# A nanobody interface on an oak pentatricopeptide repeat protein

A helix-borne arginine stood out in the site studied here, on a pentatricopeptide repeat-containing protein from Quercus (oak), because two loops of the starting nanobody converged on it. Every structure and effect described below came from computation rather than measurement. Residues were numbered sequentially along each chain, without an antibody numbering scheme.

Target sequence, possibly one domain of the protein: MKVDGIKPDIVCYTTAFKGAIVEGDFGKADGTFDELLVLGLVPNVFTYNVYIYGLCKQNSMEAGIKVIGSMEELGCKPNMITYNTLLDAFSKAGELSRTRKLVRDMGNKSVEFNFRTYRIMLKGLFGEGETMVACVLSEKMLDKFYCPQCETFDEVMFGLGQKGLVCNAMELMQKIIGKNVTLGLWPGKPCSLALDLNLAFQILF

Starting nanobody: EVQLVESGGGLVQAGESLRLSCAASGSILEIDLMGWYRQPPGKQREGVAAIYSNGRINYAESVKGRFAISKANAKNTVYLQMNSLRPEDTAVYYCKVIDLADPYWGQGTQVTVSS

Structure prediction before any mutation:
Amino acid sequence: MKVDGIKPDIVCYTTAFKGAIVEGDFGKADGTFDELLVLGLVPNVFTYNVYIYGLCKQNSMEAGIKVIGSMEELGCKPNMITYNTLLDAFSKAGELSRTRKLVRDMGNKSVEFNFRTYRIMLKGLFGEGETMVACVLSEKMLDKFYCPQCETFDEVMFGLGQKGLVCNAMELMQKIIGKNVTLGLWPGKPCSLALDLNLAFQILF
Amino acid sequence: EVQLVESGGGLVQAGESLRLSCAASGSILEIDLMGWYRQPPGKQREGVAAIYSNGRINYAESVKGRFAISKANAKNTVYLQMNSLRPEDTAVYYCKVIDLADPYWGQGTQVTVSS
Repeated sequence: MKVDGIKPDIVCYTTAFKGAIVEGDFGKADGTFDELLVLGLVPNVFTYNVYIYGLCKQNSMEAGIKVIGSMEELGCKPNMITYNTLLDAFSKAGELSRTRKLVRDMGNKSVEFNFRTYRIMLKGLFGEGETMVACVLSEKMLDKFYCPQCETFDEVMFGLGQKGLVCNAMELMQKIIGKNVTLGLWPGKPCSLALDLNLAFQILF
Repeated sequence: EVQLVESGGGLVQAGESLRLSCAASGSILEIDLMGWYRQPPGKQREGVAAIYSNGRINYAESVKGRFAISKANAKNTVYLQMNSLRPEDTAVYYCKVIDLADPYWGQGTQVTVSS
């Protein structure tokens, strides 16, 4: 990054840092970050989010949590991307108790939840056997978001049917179908639930 | 964290009533469910009644018409009014709260119904 007579800025260092992480050269990434700090440049939330992403690629999610603490100490507020990067990594690793702790921390700090955040919460509820709570959360998600991943709700509807909650499953299915029409989804590419008439038949029987 | 404080259990005669309460405190952000479970002697824990954030209420078939669940939103408190109690209702009753998709359980309160 250093060239005589040129002063690299935070964008240049963040770009080089991201490049090192994408290449898997974490020694270079650490050196680039240290050089950024030695030069007195102030990392922004994007810089930290790239760092946390790199730590998650190394399966070092606990270090990623420590970075959140460091961000806050230095006056950089973690955002939705900061948390969702760690939440996604812990969810893929099956660490449901850690995802619940992070969602609570996120909520305590008034960080806004997006569809991705709610999807991780929904997966956790279903894994705990909380089918009716998952149904209620699914209804909230459908009211709040454009829902490009309708298959997210398939598991909830099937679970409702398996527990004999057929009316709730049908109500959720009708809400999803109405959202697909309301959201202007192309008629030839319906939600996976809309294609799975066999699932609806199994719920009824 | 969220803390649950249960009260209202005890010993009663068949046909009598009890009212359980459970107050949730701590870092409560978005309650998804408040409910009651019970564990009869020598049996697995089973659901009794639940109230969801959208206002839906579910009851176990064995308690429908006899038990009523309600909540006081300002107090983060859930109640279970148990009428026409039977010896079969004898159990440890547990409060359950789900906040931000995270479940919390109370310590349990004993309800004993004698004939």

That arginine, target R104, met binder S27 from the CDR1 loop and binder D99, D102 and Y104 from CDR3. Elsewhere, the binder covered a nonpolar stretch formed by target M132, V133 and V136, with target E130, E139 and K140 around it. Each variant carried one swap and was compared with the working design, the best design up to that point.

## CDR2 and the middle of CDR3

When the binder carried Y52R, its predicted affinity fell sharply. In CDR2, Y52 had lain against target M132, V133 and V136. The arginine exchanged that packing for a salt bridge with target E139, while binder N54 lost its hold on target V136 and E139. The new charge pair was apparently a poor substitute for an aromatic ring on a nonpolar surface, and the starting sequence remained the working design.

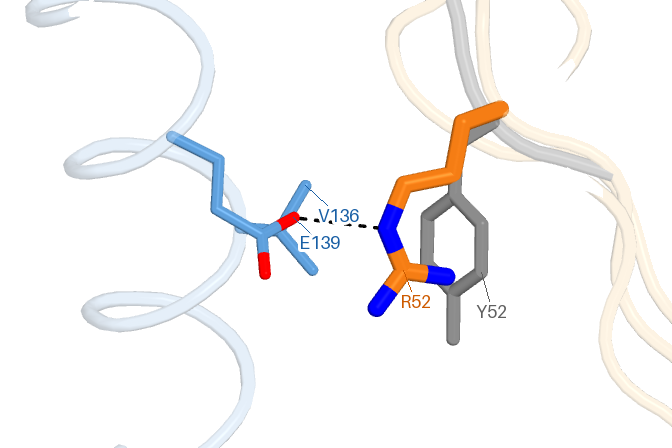
Y52R near target V136 and E139, with the old binder overlaid on the new pose, the old side chain in gray, the new one in orange and target residues in blue. Dashes in these pictures mark polar contacts in a single prediction; a bond that most other predictions lack is treated as absent in the text.

The model suggested that A101G, in CDR3, left affinity lower than before. The alanine methyl group had touched target M121 and L125. Glycine made a backbone hydrogen bond to target R100 but had no side chain to pack, and binder I98 also slipped off target V133. Even a small nonpolar group seemed useful here, so alanine stayed.

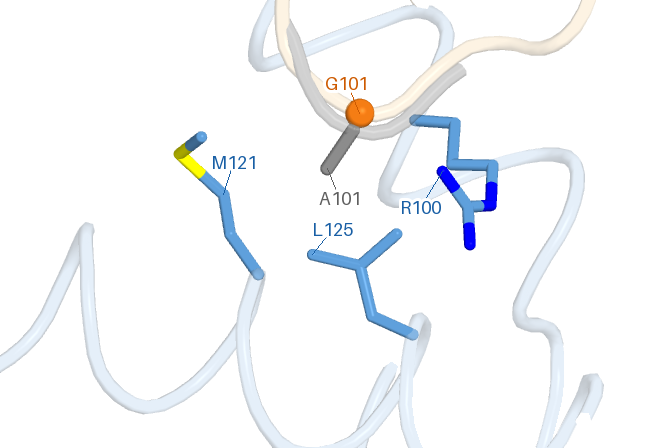
A101G with target R100, M121 and L125.

## The surface around target E130 and V133

For I98P, the computed effect on binding was strongly unfavorable. Binder I98, in CDR3, had rested against target E130 and V133, whereas proline reached only V133. The pose shifted, bringing binder L29 and E30 onto target F113 and taking binder Y52 off target V133. Proline is short and constrains the backbone, and either property could have disturbed the fit. The swap was dropped.

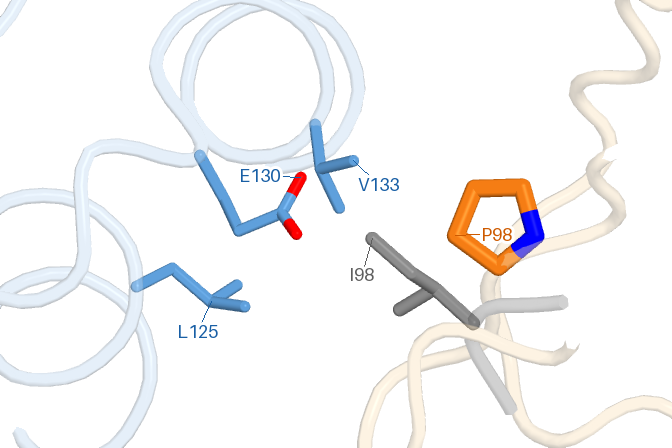
I98P with target L125, E130 and V133.

With P103Y in CDR3, affinity was predicted to fall steeply. The proline had only grazed target R100. Tyrosine packed against target E130 and V133 and hydrogen-bonded to E130, but the binder moved, and its L33 and Y52 both left target V133, with Y52 also leaving M132. The ring probably won its contacts at the expense of the existing arrangement, and proline was kept.

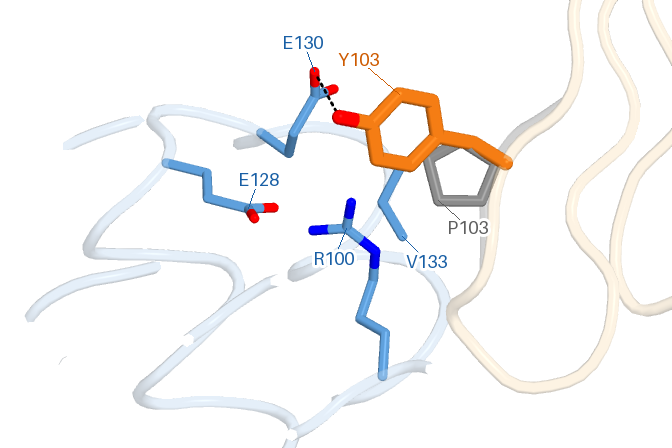
P103Y with target R100, E128, E130 and V133, the old binder overlaid on the new pose.

Modelling indicated that I98K left affinity far below that of the working design. Where isoleucine had packed on target E130 and V133, lysine might have been expected to pair with the glutamate. However, the variant could not be placed on the target with confidence, so no new contacts could be assigned. A flexible, charged chain may have been unable to replace the shape of isoleucine, which was retained.

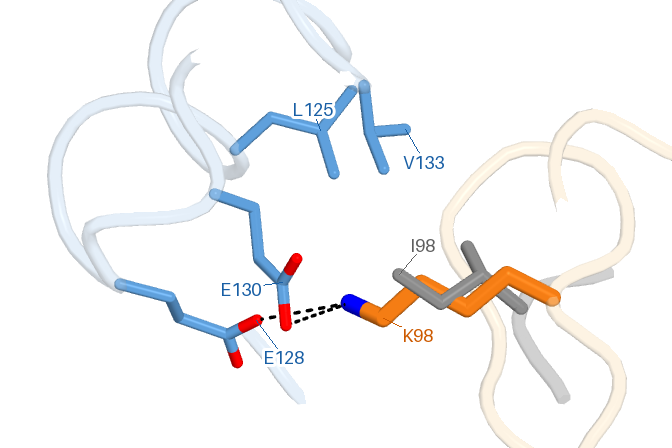
I98K with target L125, E128, E130 and V133.

K96V had a large, unfavorable effect on predicted binding and was not adopted. Binder K96, at the base of CDR3, had formed a salt bridge with target E130, while the short, uncharged valine made no lasting contact. Binder L33 and Y52 again came off target V133, despite some new packing elsewhere. The salt bridge therefore appeared to help position the binder over the neighboring nonpolar surface.

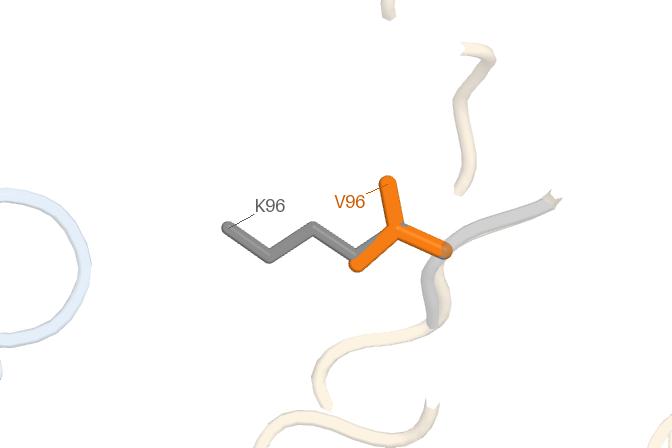
K96V with the old binder overlaid on the new pose and no target residue near enough to be drawn.

Once the binder carried L33R in CDR1, its expected affinity dropped markedly. Leucine and arginine both packed on target V133, so the contacts did not explain the loss. One possibility was the cost of placing a charge against a nonpolar residue without a salt-bridge partner. Leucine remained.

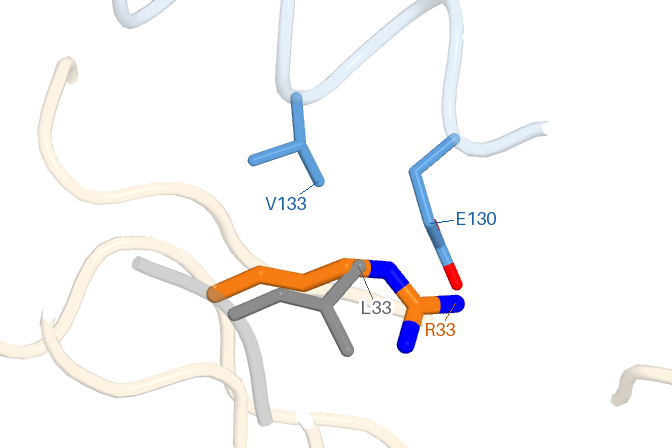
L33R with target E130 and V133.

## CDR3 between the target helices

The model suggested that A101F left affinity higher than before. Phenylalanine kept the contacts that alanine had made with target M121 and L125, extended to target T99, R100 and V103, and added a backbone hydrogen bond to R100. Binder L100 lost contact with target V103, but binder L29 gained target R104 and binder P103 settled against target R100. The ring seemed to fill a space between helices that alanine had only begun to occupy, consistent with the earlier glycine result. This variant became the working design.

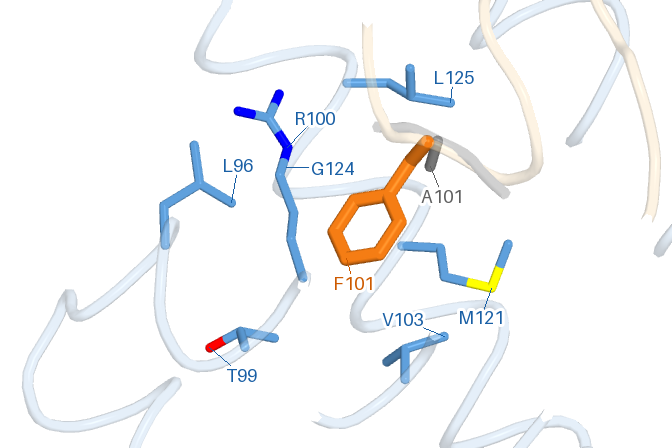
A101F with target L96, T99, R100, V103, M121, G124 and L125.

On that background, the computed effect of I98V was strongly unfavorable. Although only one carbon smaller than isoleucine, valine lost target E130 and merely brushed V133. Binder Y52 left target V133, binder L100 traded target M121 for V103, and a hydrogen bond from binder S53 to target K140 disappeared. Together with the proline and lysine variants, this suggested that the position needed both the reach and the nonpolar shape of isoleucine, which was kept.

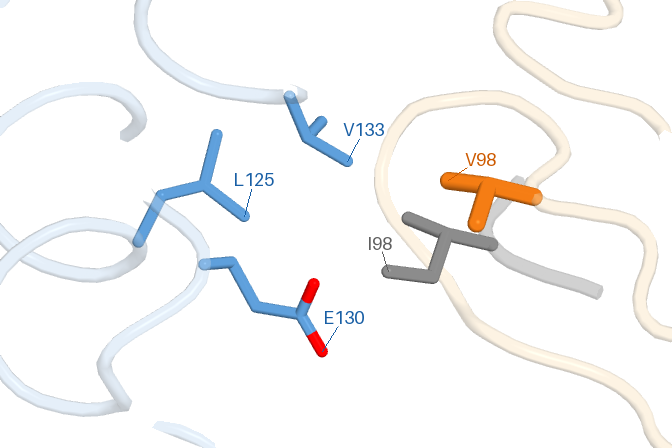
I98V with target L125, E130 and V133.

## CDR1 beside target K140

When the binder carried E30F, its predicted affinity held roughly steady. The glutamate had formed a salt bridge with target K140, which the phenylalanine hardly touched. That charge pair seemed to contribute little, as is common where water competes for both partners. With no clear gain, E30 stayed in the working design.

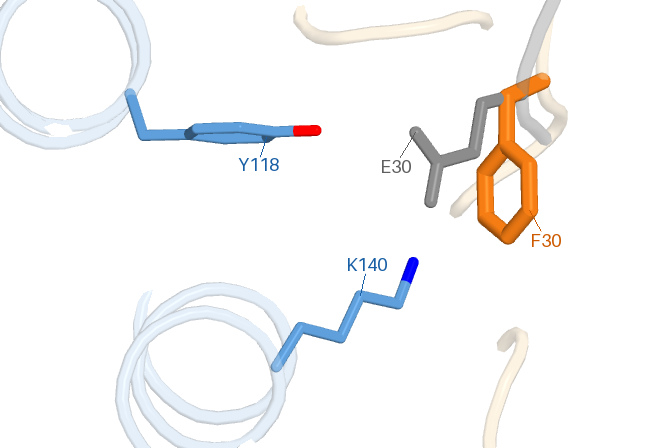
E30F with target Y118 and K140.

According to the model, D32G raised affinity above its previous level. Binder D32 had started against target V133 but by this stage formed a salt bridge with target K140. Glycine made no persistent contact, and the hydrogen bond from binder S53 to target K140 was also lost. In CDR3, however, binder L100 gained packing on target V103 and R104. Removing the aspartate may have let the loops seat better, although this explanation was indirect. D32G was carried forward alongside A101F.

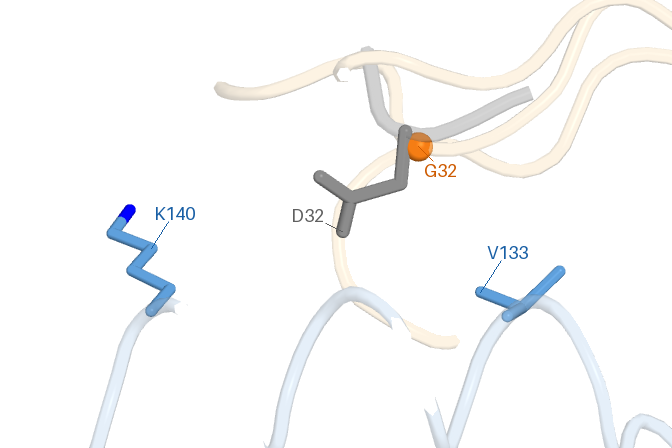
D32G with target V133 and K140.

## The target R104 helix and the CDR2 edge

For L29A, in CDR1, the predicted effect on binding was unfavorable. The leucine had stretched along target R104, G107 and N108, whereas alanine made only a glancing contact with R104. The hydrogen bond from binder S27 to target N108 and the packing of binder P103 on target R100 also disappeared. A glycine leaves room on a helix surface, and leucine probably had the length to use it. It was retained.

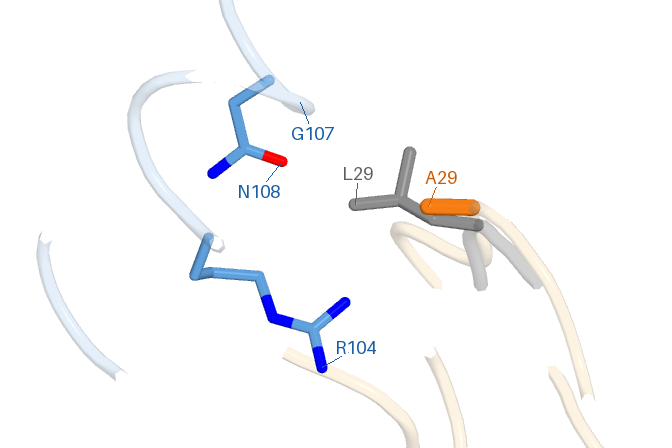
L29A with target R104, G107 and N108.

With L100V in CDR3, the binder's affinity was expected to decline. Leucine had reached target V103, R104, F113 and M121, but valine kept only M121. Both residues are nonpolar, so the loss likely reflected the shorter reach of valine and its branching close to the backbone. The working design was unchanged.

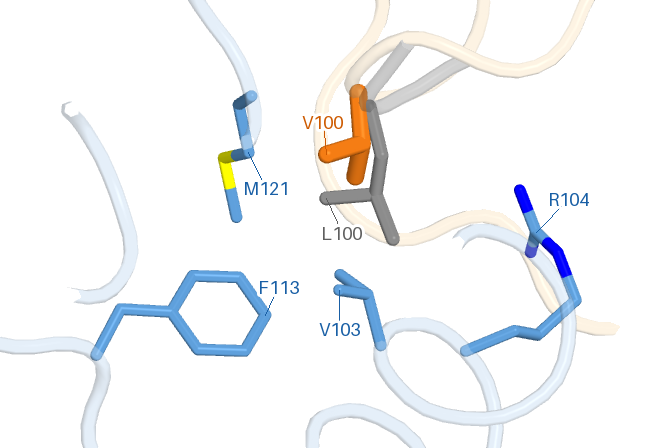
L100V with target V103, R104, F113 and M121.

The model suggested that F101G left affinity lower than before. In the working design, the ring lay among target L96, T99, R100, V103, M121, G124 and L125. Glycine only skimmed R100 and L125 and lacked the backbone hydrogen bond to R100, while binder P103 also lost that residue. The result supported the inference that filling this pocket mattered, and phenylalanine stayed.

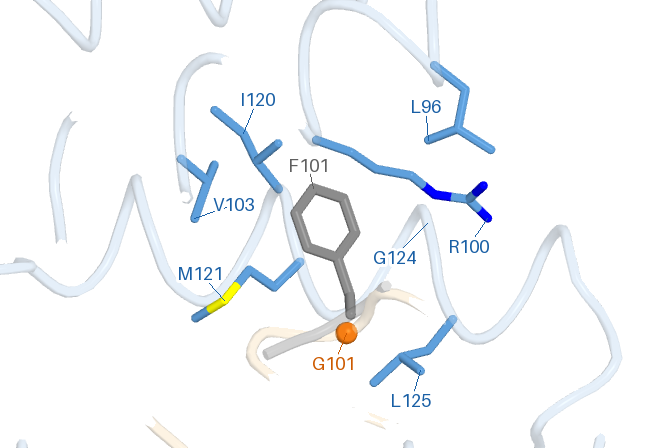
F101G with target L96, R100, V103, I120, M121, G124 and L125.

The computed effect of R56N, in CDR2, was about neutral for binding. Arginine had formed a salt bridge with target E171, while asparagine made only marginal contact with target N168. Binder S27 also lost its hydrogen bond to target N108. Neither interaction appeared essential, but the swap offered no clear advantage and was not kept.

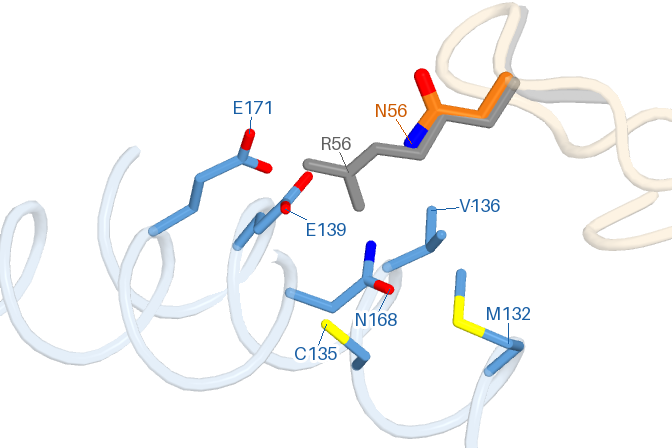
R56N with target M132, C135, V136, E139, N168 and E171.

## The assembled interface

The best design overall carried D32G/A101F. It was predicted to bind better than the starting nanobody, and its interface was modelled with confidence.

Final nanobody: EVQLVESGGGLVQAGESLRLSCAASGSILEIGLMGWYRQPPGKQREGVAAIYSNGRINYAESVKGRFAISKANAKNTVYLQMNSLRPEDTAVYYCKVIDLFDPYWGQGTQVTVSS

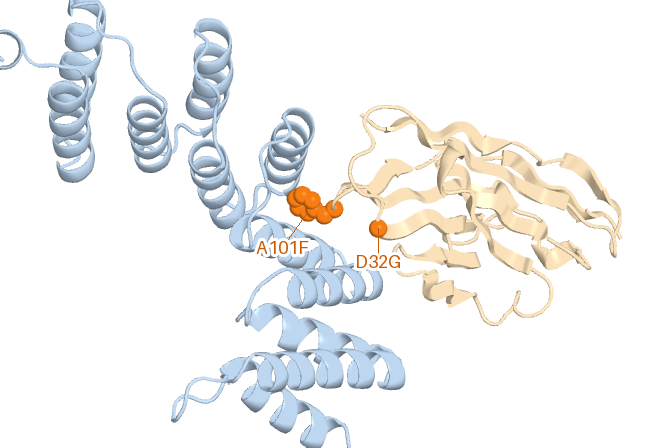
The whole final complex, with the target in pale blue, the binder in pale orange and the positions changed from the start as orange spheres.

The predictions favored well-fitted nonpolar side chains on both sides of the site. On one side, they called for a large ring at binder position 101, in the pocket lined by target V103, M121 and L125, with leucines at binder positions 100 and 29 flanking target R104. On the other, they favored binder I98, L33 and Y52 over target V133 and its neighbors, next to a positive charge at binder position 96 for target E130. Binder D99 and D102 paired with target R104 in both the starting and final designs, but their importance was not tested.

Salt bridges from binder positions 30 and 56 appeared dispensable, and glycine was preferred to aspartate at position 32. The changes the predictions weighed against were placing positive charges on the target V133 surface, removing the partner of target E130, shortening the closely packed nonpolar side chains, and replacing binder P103 with a bulky tyrosine.